Designing a minibinder against a Methylopumilus surface adhesin

The binder covers a stretch of beta sheet and its neighboring loops on a surface-adhesin E family protein from Methylopumilus. This surface offers a strand with exposed backbone, a hydrophobic patch and a scattering of acidic side chains. The 65-residue binder lays its first strand along that target strand and its helix across the patch.

The target sequence: MKKLLLITILLGLSVQSYADWTLVDKDNNNQYFVDLSAIKKEGKTIKVPAYINHNKMTKDAPYLSEGLMMEFDCKHNQLRIVFIAPYKKHDLEGEPDDSMRIDDAKWMKSGNKGLGAMFNKACKV

The starting binder: MEPLTFPVTFRSADGRRELHVIVSVDARGEPRIVRADGDDDDPEYLEERAEELARVLVRLASYVQ

Modelled complex:
Amino acid sequence: MKKLLLITILLGLSVQSYADWTLVDKDNNNQYFVDLSAIKKEGKTIKVPAYINHNKMTKDAPYLSEGLMMEFDCKHNQLRIVFIAPYKKHDLEGEPDDSMRIDDAKWMKSGNKGLGAMFNKACKV
Amino acid sequence: MEPLTFPVTFRSADGRRELHVIVSVDARGEPRIVRADGDDDDPEYLEERAEELARVLVRLASYVQ
């Protein structure tokens, strides 16, 4: 019976798909999270799923969270955003709005707050 | 200072439409679409959506400090 095998495969995939969010920084308006369990090494860089919560939505930015794919160059202390999907609710709840892949994102120097806190946690610096 | 420009692939929420756009950000931090390439009946709507999301991206990038 193929039903039993299908159920087992789905349960295994569900376990592997859960995110494990770590809060790495917060300021008055934002909270910054990374999934350290899903870091993917891609040559000299790593890709790290992340997201940001906002305390309130504004007219110019009508979202309460954004799912991100971050790329970190740990050796050169550089980071960039390579994907963004905004959500109308906190914690990536509900369905994302439109999304954007940044095909040749500019590298930025890392710091110690916000996105830089994501870098520090993922690169262990 | 040269304006910051970068290529993006914008994807609609239903996943059925894509635009390949060049975003330019001026000295005030305001993005605009300077080139769009896509087969769409209503490109102005998707360009407005892409500009909104690019504004979010620029703001998030400012949180690097």
């Amino acid at each position: 019976m193929k039903k039993l095998l299908l159920i087992t495969i789905l349960l295994g995939l569900s376990v592997q798909s859960y995110a494990d969010w770590t809060l790495v920084d917060k300021d008055n308006n934002n909270q910054y999270f990374v999934d350290l369990s899903a870091i993917k090494k891609e040559g000299k860089t790593i890709k790290v799923p992340a997201y940001i919560n906002h305390n309130k939505m504004t007219k110019d930015a009508p979202y309460l969270s954004e799912g991100l794919m971050m790329e970190f160059d740990c050796k050169h202390n550089q980071l960039r955003i390579v994907f963004i999907a905004p959500y109308k609710k906190h914690d990536l709840e509900g369905e994302p709005d439109d999304s954007m892949r940044i095909d040749d994102a500019k590298w930025m120097k890392s710091g110690n707050k916000g996105l830089g806190a994501m870098f520090n946690k993922a690169c262990k610096v | 200072m040269e304006p910051l420009t970068f290529p993006v692939t914008f994807r609609s929420a239903d996943g059925r439409r894509e635009l390949h756009v060049i975003v330019s950000v001026d000295a005030r931090g305001e993005p605009r679409i300077v080139r769009a390439d896509g087969d769409d009946d209503d490109p102005e709507y998707l360009e407005e959506r892409a500009e909104e999301l690019a504004r979010v991206l620029v703001r998030l990038a400012s949180y690097v400090q």

All structures and binding outcomes here come from computation, not from experiments. Each variant adds several mutations to the baseline, the best design so far, so no single mutation can take sure credit or blame.

Does T9S/A13G/V56R impair binding? No, predicted binding is about the same, and the baseline stays. In the binder's helix, V56 packs against the target's Y63, E66 and I84. Arginine gives up I84 but hydrogen bonds to that tyrosine and forms a salt bridge with E66. On the binder's strand, S9 keeps the target's R101 but loses D103, while G13, in the following loop, swaps packing on D97 for a backbone bond. The gains and losses seem to cancel.

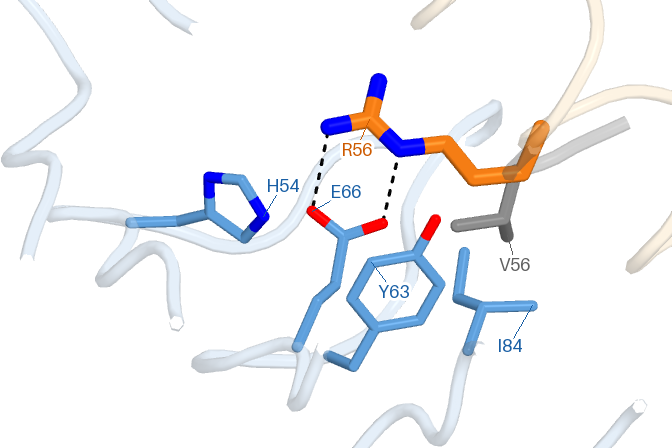
V56R beside target H54, Y63, E66 and I84, with the old side chain gray, the new one orange and target residues blue. These views use one predicted model apiece and draw its polar contacts as dashes; some don't hold up in repeat predictions, and the text doesn't count them.

Is V56I/L57I/R59K tolerated without loss of affinity? No, predicted affinity falls sharply. In the helix, I56 keeps valine's partners, I57 trades the target's I81 for I84, and K59 loses arginine's salt bridge to the target's E66. The binder's Y63 also loses its backbone bond to target L115. Isoleucine branches close to the backbone, so an adjacent pair may change how the helix sits.

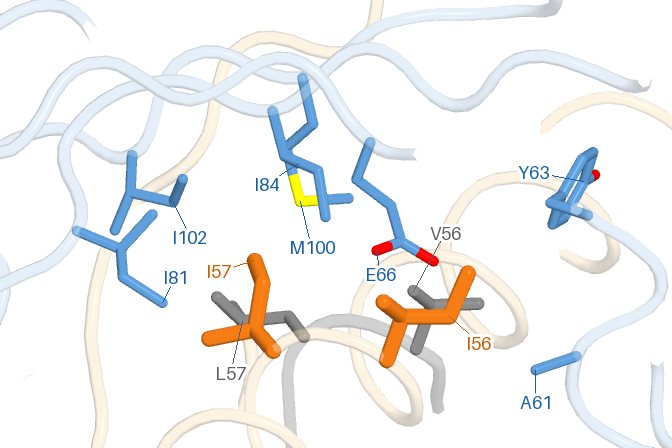
V56I and L57I among target Y63, E66, I81, I84, M100 and I102.

True or false: F6Y/F10Y/L57M would outperform the baseline. True, it is predicted to bind better and becomes the baseline. On the binder's strand, Y10 still packs on the target's D98 and adds a hydrogen bond to it, something phenylalanine's ring cannot offer. Y6 reaches beyond target I102 to A105 and K106. In the helix, M57 keeps I81 but loses M100 and I102, which makes the tyrosines the likelier source of the gain.

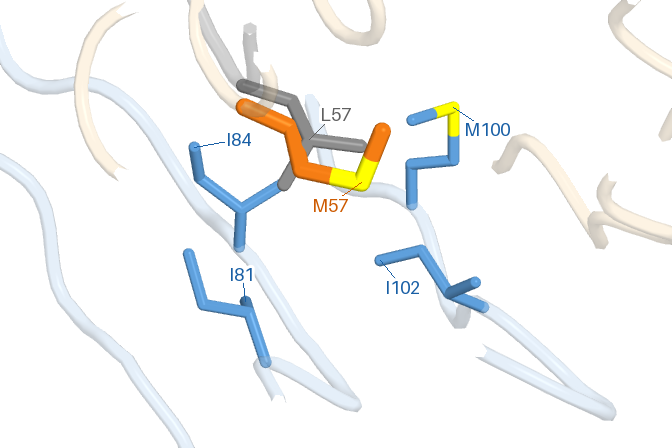
L57M beside target I81, I84, M100 and I102.

So if I introduce V8A/R11E/Y63R, does binding go down? Yes, predicted binding drops steeply, and no reliable complex emerges. In the baseline, the binder's V8 rests on target M100 and I102, R11 pairs backbones with S99, and the binder's Y63 lies against target Y32. Alanine offers less hydrophobic surface, arginine removes the ring, and glutamate brings negative charge near the target's D97 and D98. Any of these could hurt.

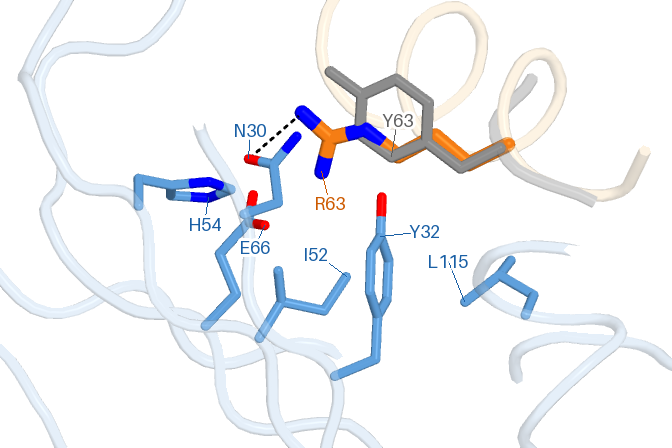
Y63R among target N30, Y32, I52, H54, E66 and L115.

Does L53A/A54E/R59K weaken binding? Yes, it is predicted to be far weaker, with no trustworthy placement of the binder. Of these helix residues, L53 does the most in the baseline, packing on the target's P86, D98, S99 and M100. Alanine probably leaves a hollow there. A54 only grazes target M100, so glutamate would put a charge beside a greasy side chain, while R59 has little contact to lose in this baseline.

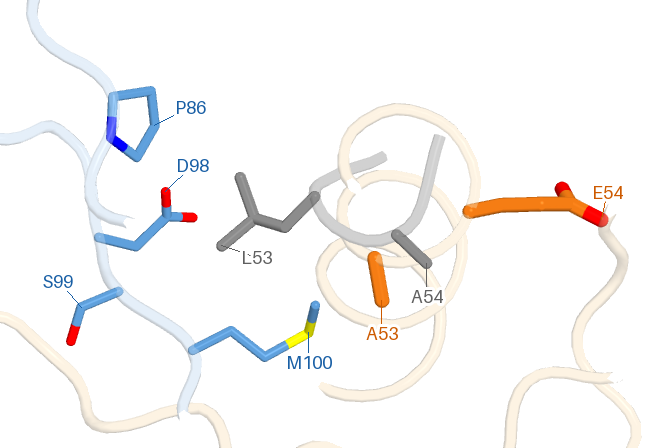
L53A and A54E, laid onto the earlier design's pose, with target P86, D98, S99 and M100.

Can the binder take P7Y/R49A/L53G without losing affinity? No, the model suggests a large loss and cannot settle on a complex. Glycine removes the L53 side chain altogether and tends to loosen a helix. Alanine cannot replace R49's salt bridge to target D98 or its hydrogen bond to target Y63. On the strand, tyrosine adds bulk where P7 sits against the target's D103 and D104.

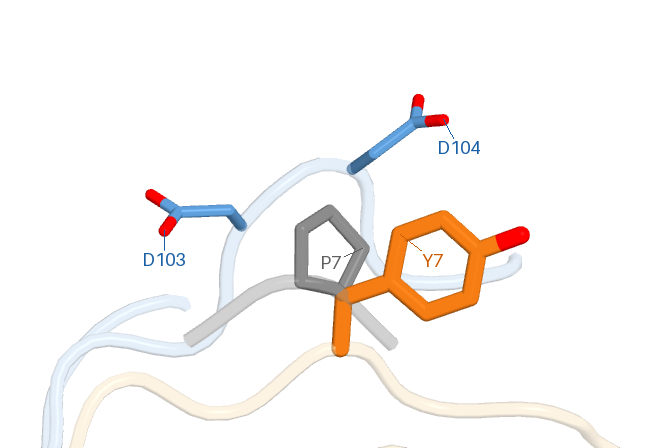
P7Y next to target D103 and D104.

True or false: L53S/V56I/Y63Q would beat the baseline. False, it is predicted to fall far short. Of leucine's target partners, the small, polar S53 keeps only M100. I56 loses the target's E66. At the end of the helix, Q63 merely brushes target Y32 and L115, where tyrosine had ring packing and a backbone bond. The helix appears to lose its grip at both sites.

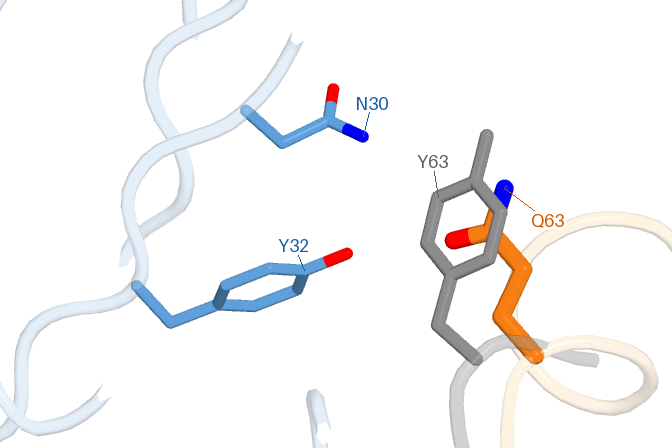
Y63Q next to target N30 and Y32.

If I introduce P7I/E52Y/M57Q, does binding drop? Yes, it is expected to drop heavily, and the binder's position becomes uncertain. Glutamine puts a polar amide where M57 packs on the target's I81, a likely mismatch. A bulky ring replaces the helix's E52, which hydrogen bonds to target Y63. Isoleucine usually suits a strand, so its effect beside target D103 and D104 is harder to judge.

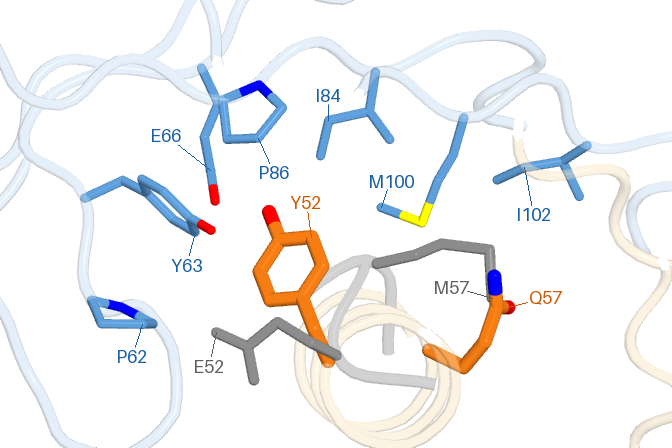
E52Y and M57Q with target P62, Y63, E66, I84, P86, M100 and I102.

Does R11Y/Y63F/Q65H impair binding? Yes, predicted binding is badly impaired, though the contacts do not readily show why. The binder's Y11 keeps its backbone bond to target S99 and adds F83 and R101. F63 packs more widely than tyrosine did, reaching target N30, I52, H54 and L115 as well as Y32. The terminal H65 finds no stable partner, but glutamine had little contact either. Elsewhere, the binder's M57 slips off target I81 and L60 off I52.

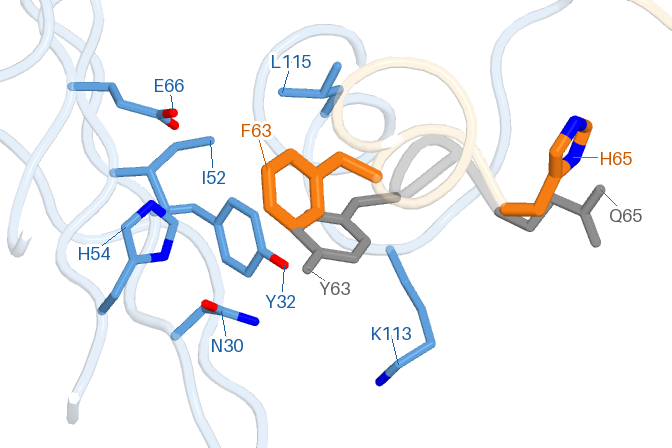
Y63F and Q65H with target N30, Y32, I52, H54, E66, K113 and L115.

Is P7K/M57L/L60A tolerated? Yes, predicted affinity even improves, and this becomes the baseline. K7 keeps the strand pairing with target D103 and adds a backbone hydrogen bond to D104, plausibly because lysine has the backbone NH that proline lacks. L57 again packs on target M100 and I102 as well as I81. A60 gives up leucine's packing on target I52 and E66, yet the nearby R59 gains a hydrogen bond to target H54. The smaller side chain may let the helix settle more comfortably.

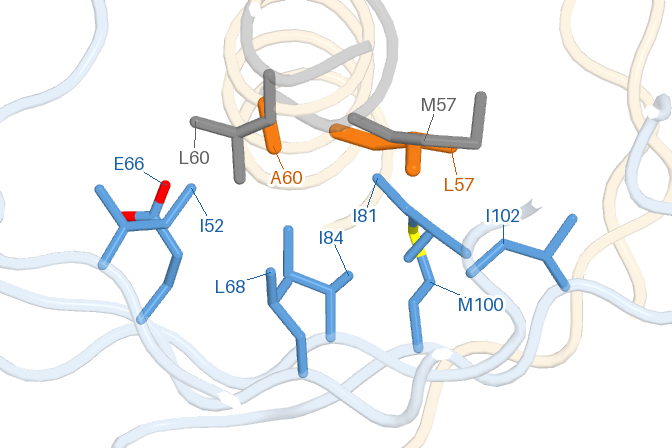
L60A and M57L among target I52, E66, L68, I81, I84, M100 and I102.

True or false: E52Q/L57R/A60G would bind better than the baseline. False, it is predicted to do much worse, with no dependable binding mode. The likeliest cause is arginine's charge where L57 nestles among the target's I81, M100 and I102. Glycine at 60 may also destabilize the helix. Glutamine at 52 looks milder, since it could in principle still hydrogen bond to target Y63.

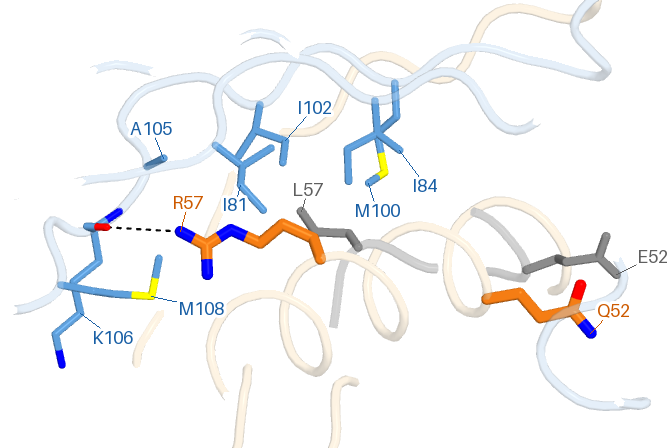
L57R and E52Q with target I81, I84, M100, I102, A105, K106 and M108.

So if I introduce R11E/V64I/Q65N, does binding go down? Yes, computed binding falls a long way, and no convincing complex forms. In the binder's tail, V64 packs on target L79 and M108, where isoleucine may be too large, and Q65 bonds to N112 through its backbone. R11 also binds through its backbone, but this second poor result with R11E hints that negative charge is unwelcome near the target's aspartates.

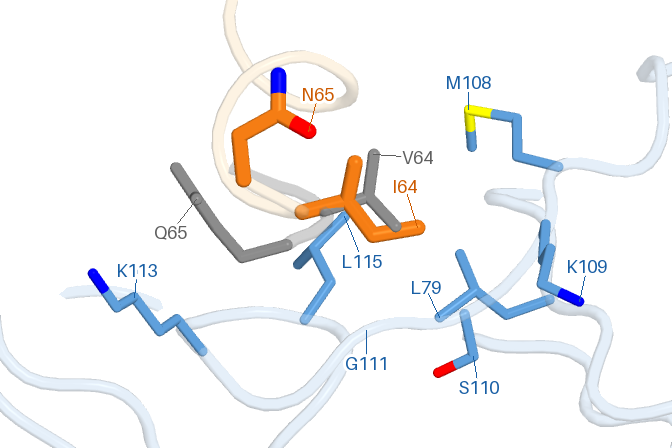
V64I and Q65N with target L79, M108, S110, G111, K113 and L115.

Does R49M/R59L/V64Y hurt binding? Yes, the prediction is far worse and leaves the binder's placement unresolved. In this baseline the helix's R49 bonds to target Y63 and D98, while R59 bonds to target H54, E66 and the backbone of A61. Methionine and leucine cannot supply those polar links. Tyrosine may also crowd valine's spot against target L79 and M108.

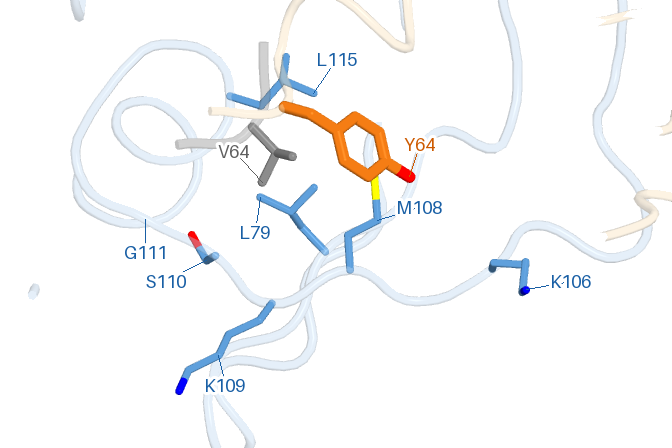
V64Y, laid onto the earlier design's pose, near target L79, K106, M108, S110 and L115.

Is affinity preserved with R49E/L53I/A54N? No, the predicted loss is large, and the model offers no firm arrangement. Glutamate at 49 would turn a salt bridge with target D98 into repulsion. Isoleucine keeps position 53 hydrophobic, but its shape may fit target P86 and M100 less well. Asparagine at 54 adds a polar group near M100 and is a poorer helix former than alanine.

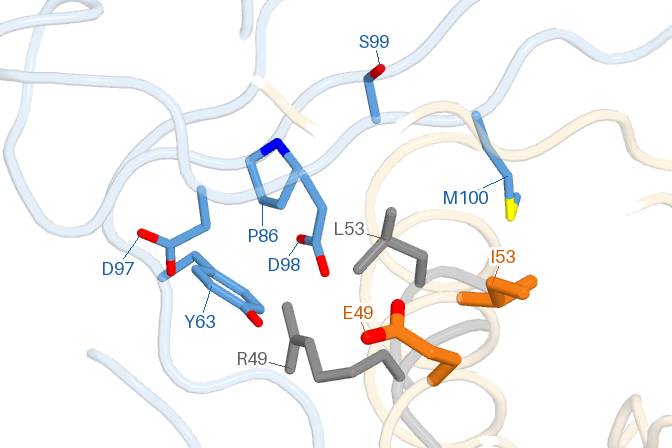
L53I and R49E, laid onto the earlier design's pose, with target Y63, P86, D97, D98, S99 and M100.

True or false: L4V/Y6K/A13V would outdo the baseline. False, it is predicted to trail far behind, without a credible docked structure. The binder's L4 only skims target K106, and Y6 now only skims I102 and D104, so their contacts explain little. A13 packs on target D97 and bonds to its backbone, an arrangement that valine could crowd. The binder's own fold might also suffer.

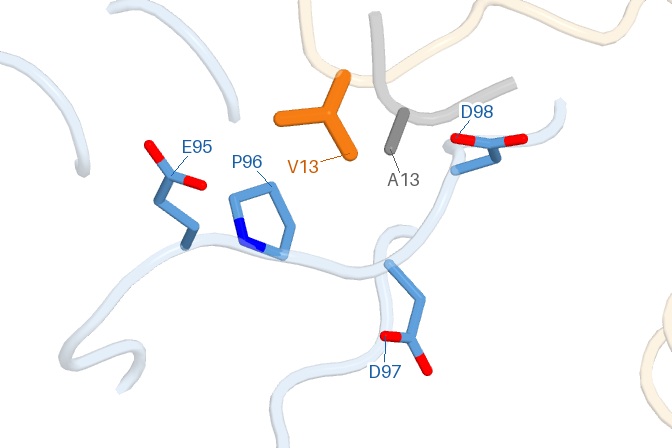
A13V beside target E95, P96, D97 and D98.

If I introduce Y6W/E52I/Q65H, does binding fall? Yes, it is predicted to fall markedly. W6, like tyrosine, makes only glancing contact, and H65 keeps the backbone bond to target N112 while adding one to K113. I52, however, loses glutamate's hydrogen bond and packing with the target's Y63, and the binder's own Y63 loses its hydrogen bond to target N30. Those losses may account for part of the drop.

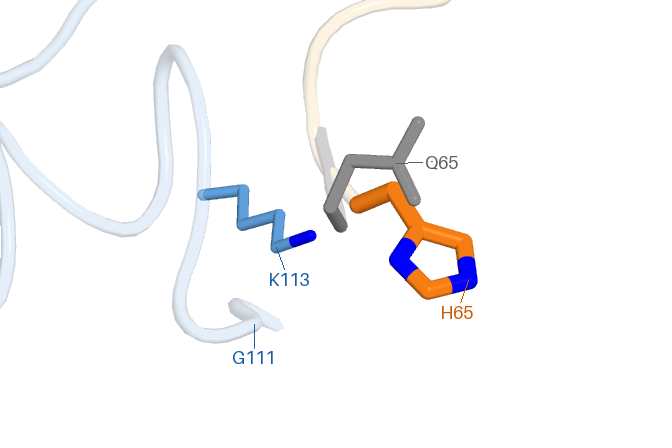
Q65H next to target G111 and K113.

The best design is therefore the baseline made by P7K/M57L/L60A. It differs from the start by F6Y/P7K/F10Y/L60A and is predicted to bind far better, with a confidently modelled interface.

Its sequence: MEPLTYKVTYRSADGRRELHVIVSVDARGEPRIVRADGDDDDPEYLEERAEELARVLVRAASYVQ

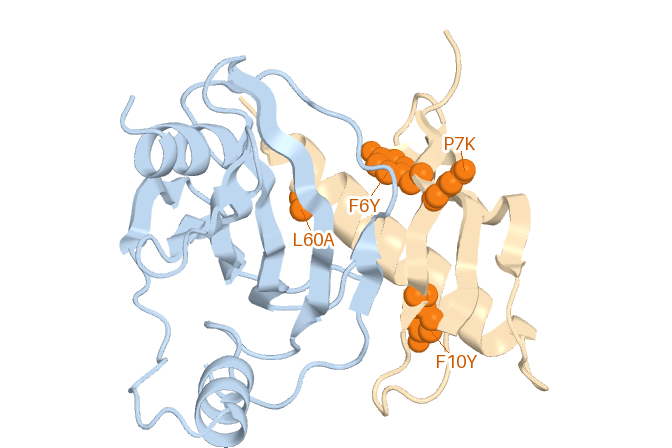
The final complex, with the target pale blue, the binder pale orange and side chains that differ from the start as orange spheres.

The predictions favor a binder whose strand pairs with the target's S99, R101 and D103, with a free backbone NH at position 7, a small hydrophobic residue at 8 and a tyrosine at 10 to reach target D98. On the helix, they favor leucine at 53 and leucine or methionine at 57 for the patch around target I81, P86, M100 and I102, with room for alanine at 60. Polar partners hold the rim: R49 for target D98, E52 for target Y63, and R59 for target H54 and E66. The binder's Y63 and V64 secure the far end against target Y32, L79 and M108.

Because mutations come in groups, the warnings are inferences. The predictions argue against shrinking or reshaping L53, putting polar side chains at 57, placing glycine in the helix, or adding acidic residues near the target's D97 and D98. They also discourage replacing the rim's polar residues with greasy ones, enlarging V64, or giving up the tyrosine at 63.